Designing a nanobody against a DUF86 domain-containing protein

A lone methionine marks this site on a DUF86 domain-containing protein. Its flexible, oily side chain lies on a largely helical surface, among isoleucines, leucines, lysines and small polar residues.

Target sequence: MRSEAQYLIDMVEAADAVARFLDGIERDAFLQDELRQSAVIQKIGVIGEAAGKISPELRGRYPDVSWSKIVGMRNLLVHGYFSIKETIVWTTATQSVPQLRTRISKILVQEFGIKL

Starting nanobody: QVQLVETGGGLVQAGGSLRLSCATSGFDDDNDLPGWYRQAPGKERELVASILPFGSPLYADSVKGRFTISRDNAKNTISLEMNSLKPDDTAVYYCNIEYFTGGGKDNWGQGTQVTVSS

This is the structural model for those sequences.
Amino acid sequence: MRSEAQYLIDMVEAADAVARFLDGIERDAFLQDELRQSAVIQKIGVIGEAAGKISPELRGRYPDVSWSKIVGMRNLLVHGYFSIKETIVWTTATQSVPQLRTRISKILVQEFGIKL
Amino acid sequence: QVQLVETGGGLVQAGGSLRLSCATSGFDDDNDLPGWYRQAPGKERELVASILPFGSPLYADSVKGRFTISRDNAKNTISLEMNSLKPDDTAVYYCNIEYFTGGGKDNWGQGTQVTVSS
């Protein structure tokens, strides 16, 4: 049985993978790179799926995290595949994901004493 | 067709406040990217504030701490609360939404004029 701590860890590790995939990559290069786009999208999907596994009780203790929007992003990527806008993928990956990584790592410390 | 109507501009003295409002035709998704932009005479349009995917705000350095962007999905509105206004904030202000799954177009309204006198 996967623990809540492990789901939060999954989010942090996927966020770190996104950062690695984009290290040294400029926006215009990303917009032309379907392979890298696909890899980043997959990791954002992992983040959303793991977020959906977190209990309502834990999510309720951290309302500053927009849990429903994070889960919704994964659903949007699955159901909207025919018109995904890569510029928003870039913004999510370079702005939203790093901010989320920071916040989730603090939750891990506060709830479970885990420091990544 | 997406319709965006900006209101709330006006003439205000330096240090004053204004609240801009943008009536939209709606949002397709909570992760759509709403934003406020401004254009001063002879300058390019620049981003002032946006709401990022996952809901966090992003501000231009020149307005951090003074401006607050918000969104109300029930009313289909985007707001920009502007405090401690400076003459350099004088511009036409525009709202815009970048839609995640839609092929959104560059569709700009008329904007709303903000003039800050010294």

All structures and binding effects here are computed, and none has been measured. Numbering runs sequentially along each chain and follows no antibody scheme. Changed residues always belong to the binder, and the residues they touch to the target.

Initially, the binder's CDR2 loop sets F54 against target I70, M73 and L100, while CDR3 rests F100 on target M73, L76 and I88. Each candidate is built from and compared with the working design, the best so far.

Problem: The first candidate is D30K/F54Y. D30 in CDR1 has no lasting contact. F54 nestles among target I70, M73, T92, S96, V97 and L100, with a backbone hydrogen bond to S66. What happens?

Solution: Computed binding goes down sharply, and no reliable complex emerges. Tyrosine's hydroxyl may be costly to bury in this oily pocket, though the charge reversal at position 30 could contribute.

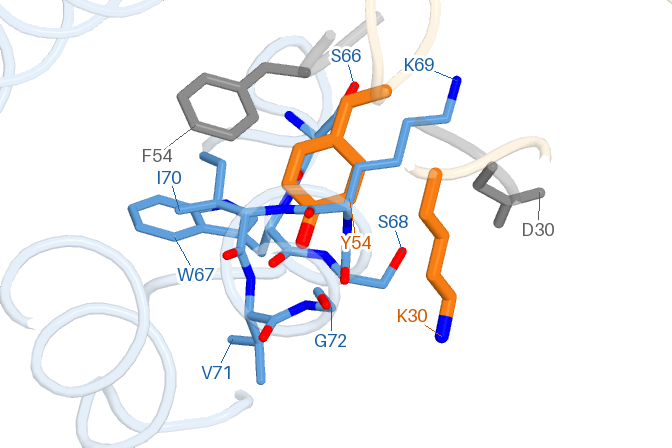
F54Y and D30K overlaid on the starting pose near target S66, K69 and I70, with old side chains gray, new ones orange and target residues blue. These views use one predicted model apiece and draw its polar contacts as dashes; the text follows the consensus of the predictions, so the two can differ.

Problem: How does D29T/F54Q/Y99E fare? D29 in CDR1 has no steady partner, F54 fills its pocket, and Y99 in CDR3 grazes target I88.

Solution: It is predicted to bind far worse and cannot be placed with confidence. Polar glutamine probably replaces a buried ring poorly, but its effect is not isolated.

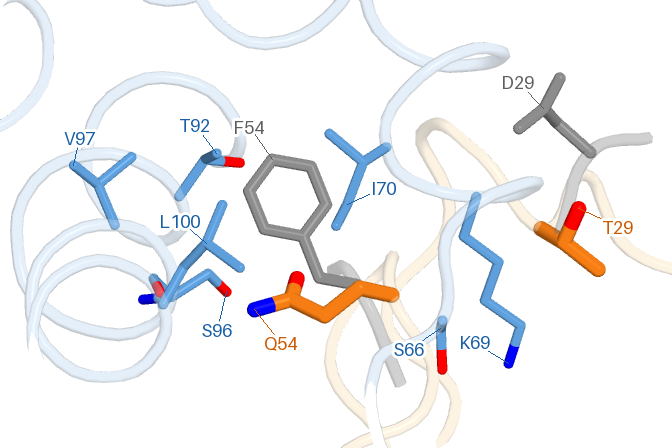
F54Q and D29T overlaid on the starting pose near target K69, I70 and L100.

Problem: P53 in CDR2 rests against target T92. What does P53S do?

Solution: Computed binding goes down steeply, leaving no trustworthy pose. Serine is small, polar and more flexible, so the loop may lose both nonpolar contact and shape.

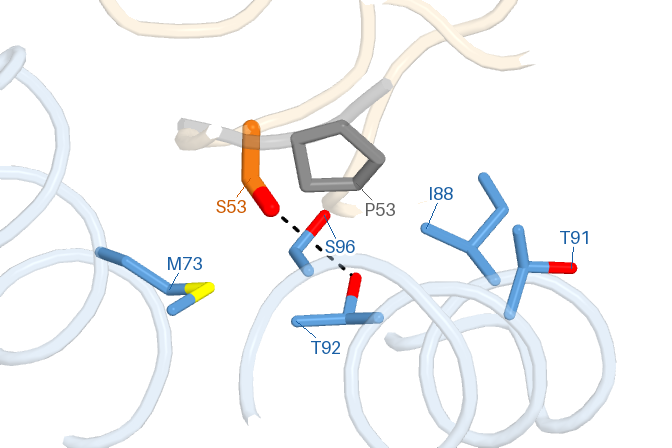
P53S beside target M73, T92 and S96.

Problem: Consider L52P/G104L. L52 in CDR2 leans on target Q95, while G104 in CDR3 has no regular contact. Which way does binding move?

Solution: The candidate is predicted to bind much worse, and its placement is uncertain. Proline may distort the start of CDR2, or leucine may hinder a turn that glycine allows in CDR3.

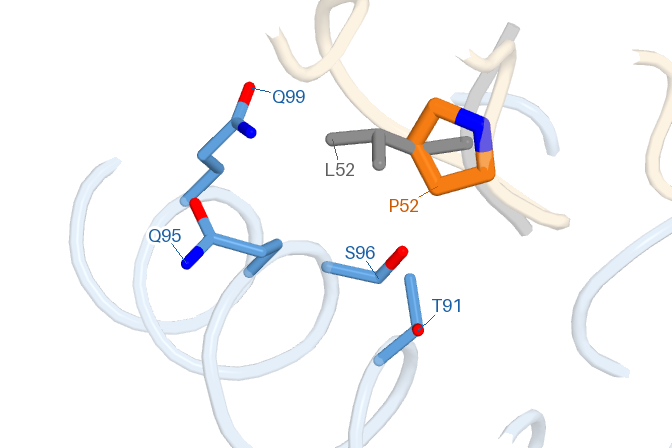
L52P near target T91 and Q95.

Problem: F100 in CDR3 lies against target M73, L76 and I88, and its backbone hydrogen-bonds to that of K85. What follows from F100I?

Solution: Computed binding goes up, and F100I enters the working design. Isoleucine keeps those contacts and adds target I84. Binder Y99 and G103 gain backbone hydrogen bonds to K85, while F54 reaches target I47 and loses its bond to S66. The smaller, branched side chain may let CDR3 settle closer.

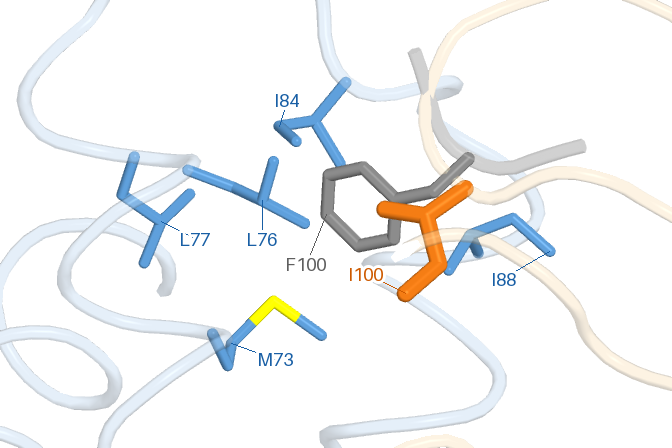
F100I among target M73, L76, I84 and I88.

Problem: G55D/S56A/P57L rewrites part of CDR2. G55 brushes target S66 and K69, while S56 and P57 now only skim Q99. What is the result?

Solution: This candidate is predicted to bind better, and all three changes carry forward. D55 sits against target S66 and K69, hydrogen-bonding to the serine and forming a salt bridge with the lysine. A56 meets S96, and L57 makes a backbone hydrogen bond to Q99. Nearby, binder L52 gains T91, P53 gains a backbone hydrogen bond to S96, and F54 trades I47 and V97 for K69. Charge pairing is a plausible contributor, but the credit belongs to the set.

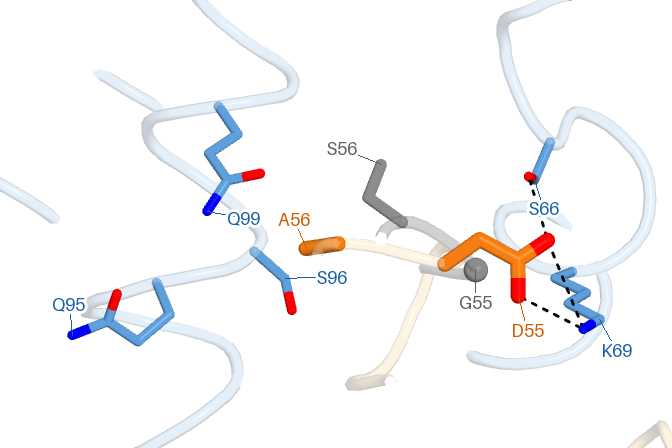
G55D and S56A with target S66, K69, S96 and Q99.

Problem: What about D29S/F54V/G104T? D29 now forms a salt bridge with target K69, F54 contacts K69, I70, M73, T92, S96 and L100, and G104 grazes K85.

Solution: Computed binding goes down a long way, and the nanobody sits differently. V54 retains only K69, I70 and S96, S29 scarcely reaches K69, and T104 has no steady partner. Valine is probably too short for the pocket, though the other changes may matter.

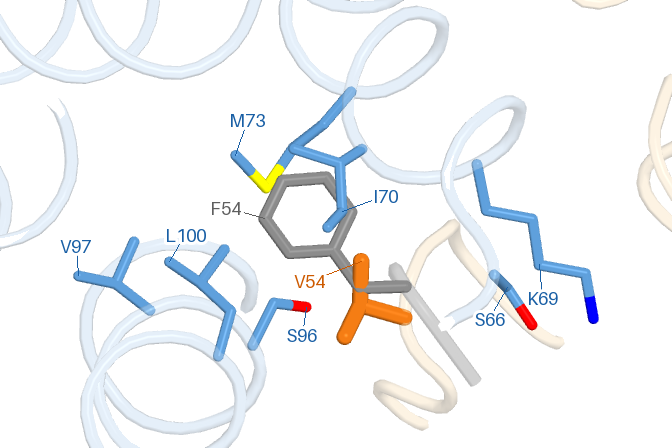
F54V with target K69, I70, M73 and L100.

Problem: L52 lies against target T91 and Q95. How does L52F compare?

Solution: It is predicted to bind worse. F52 keeps T91, while binder L58 takes over Q95. In CDR3, E98 loses I88 and a salt bridge to K85, and Y99 loses its bond to K85. The bulkier ring may nudge the binder enough to loosen that loop.

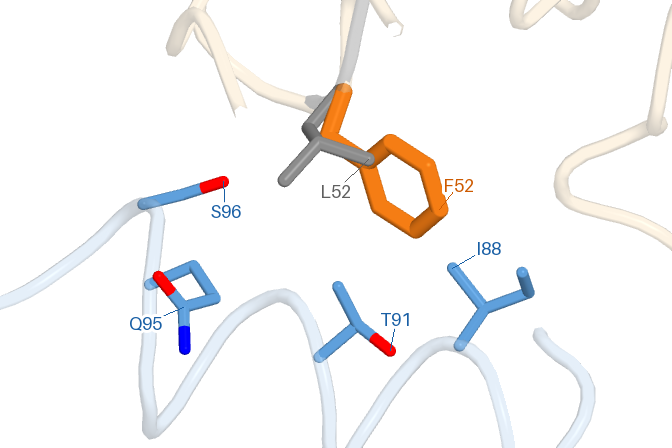
L52F near target I88, T91 and Q95.

Problem: In CDR1, N31 brushes target L76 and L33 rests on I88, while D55 in CDR2 bonds with S66 and K69. What does N31K/L33I/D55V bring?

Solution: Computed binding goes down heavily, with no dependable pose. Valine cannot reproduce aspartate's polar bonds, a likely cost, although either CDR1 change could also hurt.

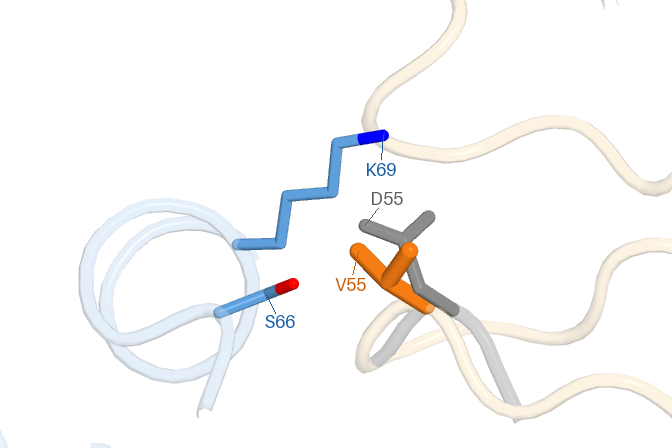
D55V beside target S66 and K69.

Problem: Take N31Y/P53V. N31 only just reaches target L76, while P53 contacts M73 and T92 and has a backbone hydrogen bond to S96. What is the effect?

Solution: Computed binding goes up, and this becomes the working design. Y31 lies firmly against L76, and V53 preserves proline's contacts. Binder D29 gains a backbone hydrogen bond to K69, while L52 loses T91 and F54 loses T92 and S96. Tyrosine may cover the leucine better, though neither change is tested alone. Set beside P53S, this suggests that position 53 needs nonpolar bulk more than proline's ring.

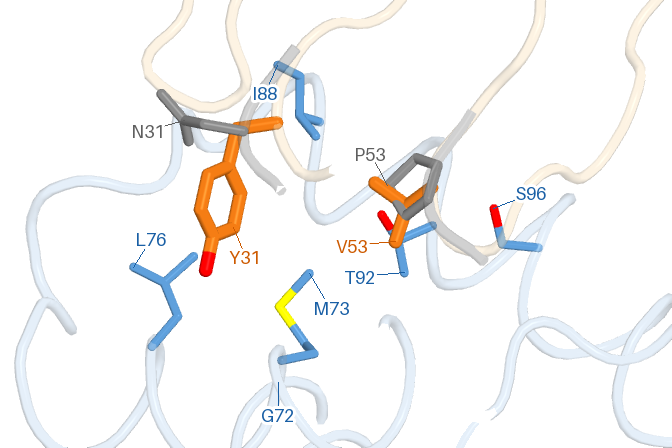
P53V and N31Y with target M73, L76 and T92.

Problem: Next comes P34M/T101D/G102R. P34 in CDR1 has no regular partner. In CDR3, T101 skims target S83, K85 and I88, and G102 grazes K85 and I88. How does it fare?

Solution: It is predicted to bind far worse and adopts another pose, in which none of the new residues steadily touches the target. Replacing a proline and a glycine may reshape the loops, but the contacts do not single out a cause.

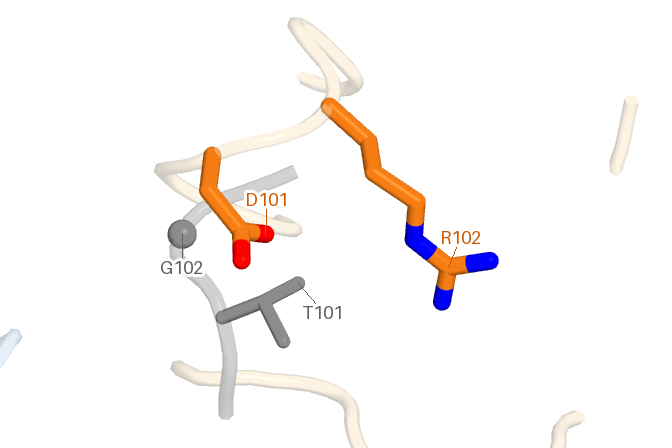
T101D and G102R with the earlier binder overlaid on the candidate's pose, and no target residue near enough to draw.

Problem: F54 now touches target K69, I70, M73 and L100. How does F54L perform?

Solution: The candidate is predicted to bind worse. Leucine keeps K69, I70 and M73 but misses L100. Hydrophobicity alone seems insufficient, and the pocket probably favors the ring's reach.

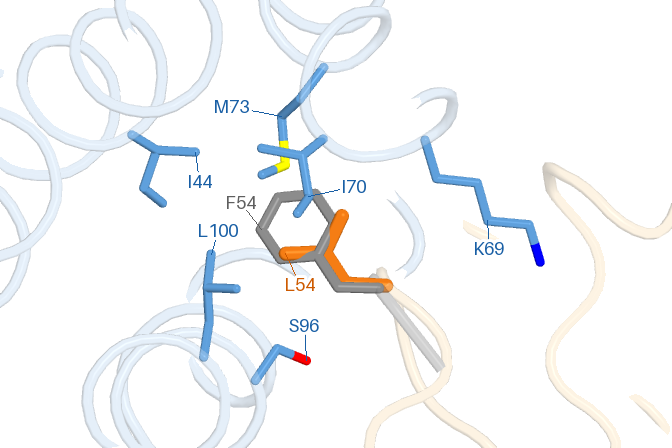
F54L with target K69, I70, M73 and L100.

Problem: T101 lightly touches target S83, K85 and I88, and G104 has no lasting contact. What comes of T101D/G104L?

Solution: Computed binding goes down sharply, and the binder shifts position. D101 now brushes target N75, and L104 rests on Y81. Every candidate that has replaced G104 is predicted to bind far worse, hinting that CDR3 needs glycine's flexibility there, though each carries other changes too.

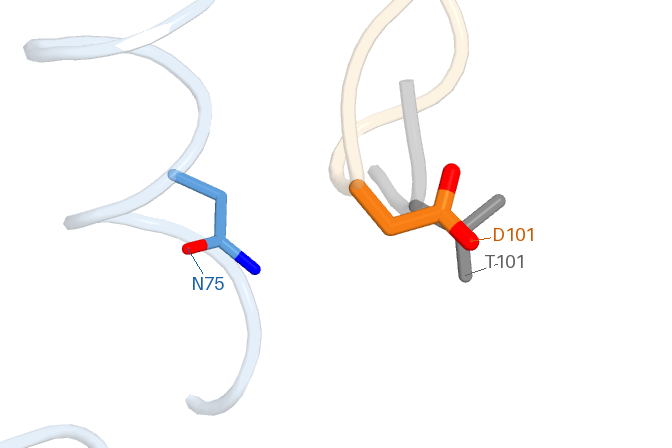
T101D near target N75, with the earlier binder overlaid on the candidate's pose.

Problem: Consider L33F/D55N/E98L. L33 and E98 both lean on target I88, while D55 hydrogen-bonds to S66 and pairs its charge with K69. What is the outcome?

Solution: This candidate is predicted to bind much worse, in a different orientation. F33 lies against target K69 and L76, L98 meets Y81, and N55 has no steady partner. Losing the negative charge beside K69 and disturbing the fit around I88 could both play a part.

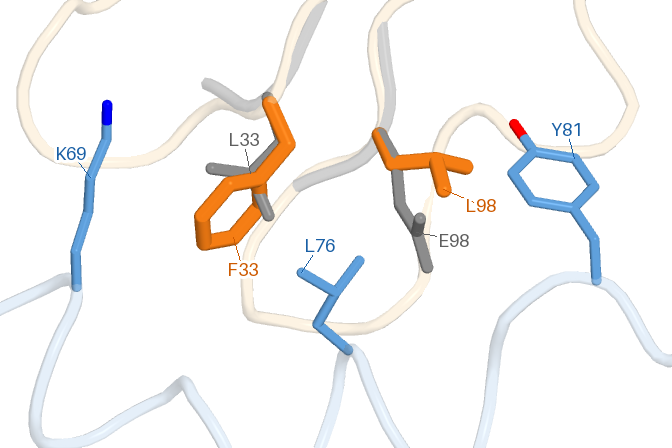
E98L and L33F with target K69, L76 and Y81, the earlier binder overlaid on the candidate's pose.

Problem: D29 has both a backbone hydrogen bond and a salt bridge to target K69, and T101 grazes S83, K85 and I88. What does D29S/T101D do?

Solution: Computed binding stays about level, and the working design is kept. S29 makes no lasting contact, and D101 still skims S83 and K85. The bonds from D29 appear dispensable, perhaps because D55 also pairs with K69. Aspartate seems tolerated at position 101, so the earlier losses involving T101D more likely stem from the accompanying changes.

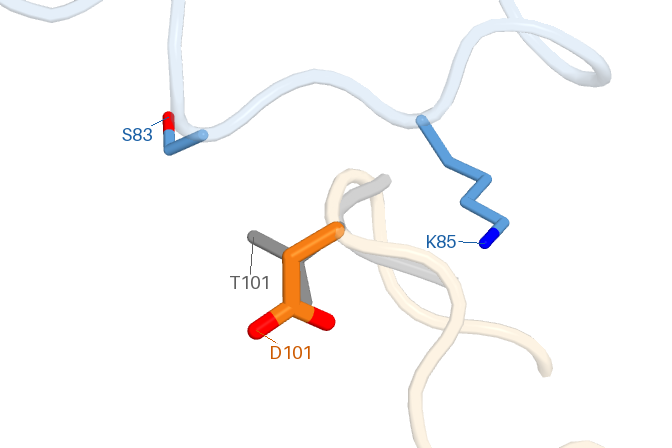
T101D beside target S83 and K85.

Problem: E98 in CDR3 rests against target I88. How does E98R compare?

Solution: It is predicted to bind far worse. R98 hardly reaches I88, binder I100 loses its backbone hydrogen bond to K85, and T101 comes to lie on L76. A longer, positive side chain near target K85 probably pushes CDR3 out of place.

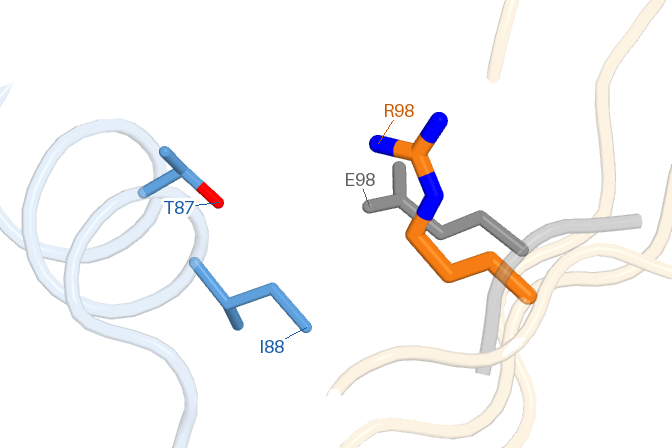
E98R near target T87 and I88.

Problem: What follows from F54S/L58I/Y99F? F54 sits among target K69, I70, M73 and L100, L58 in CDR2 leans on Q95, and Y99 brushes I88.

Solution: Computed binding goes down steeply, and no reliable arrangement appears. Serine would leave the oily pocket largely empty, which fits the other results at position 54, although the remaining changes cannot be ruled out.

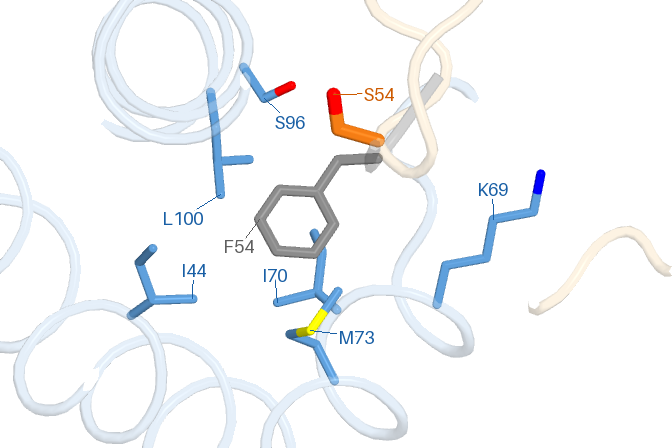
F54S overlaid on the working design's pose near target I70, M73 and L100.

Problem: L57 in CDR2 makes a backbone hydrogen bond to target Q99. What is the effect of L57V?

Solution: The candidate is predicted to bind worse. V57 keeps the same bond, so the contacts do not explain the loss. Valine branches close to the backbone and may suit the loop's shape less well.

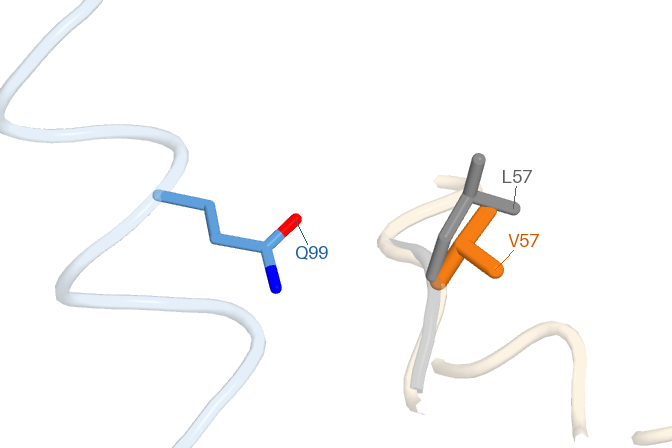
L57V beside target Q99.

The best design overall combines F100I, G55D/S56A/P57L and N31Y/P53V. It is predicted to bind far better than the starting nanobody, with a confidently modelled interface.

Final nanobody: QVQLVETGGGLVQAGGSLRLSCATSGFDDDYDLPGWYRQAPGKERELVASILVFDALLYADSVKGRFTISRDNAKNTISLEMNSLKPDDTAVYYCNIEYITGGGKDNWGQGTQVTVSS

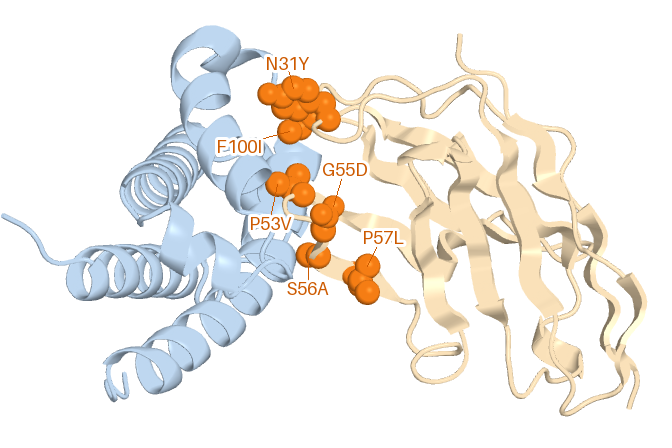
The whole final complex, with the target pale blue, the binder pale orange and side chains that differ from the start as orange spheres.

The predictions favor a binder that covers the oily surface around target M73 with closely fitted side chains. Phenylalanine suits binder position 54, reaching target I70 and L100, and no smaller or more polar replacement tried matches it. A compact nonpolar residue suits position 53, and isoleucine at binder position 100 fits among target M73, I84 and I88 while its backbone bonds to K85.

Around that core, the favored design has aspartate at position 55 facing target S66 and K69, alanine at 56 against S96, and tyrosine at 31 over L76, though each arrives with other changes. Leucine is preferred at positions 52 and 57, beside target Q95 and Q99, and binder L33 and E98 cover target I88. The predictions argue against serine at 53, a bulky ring at 52, valine at 57 and arginine at 98, and more tentatively against replacing G104. Binder positions 29 and 101 appear more forgiving.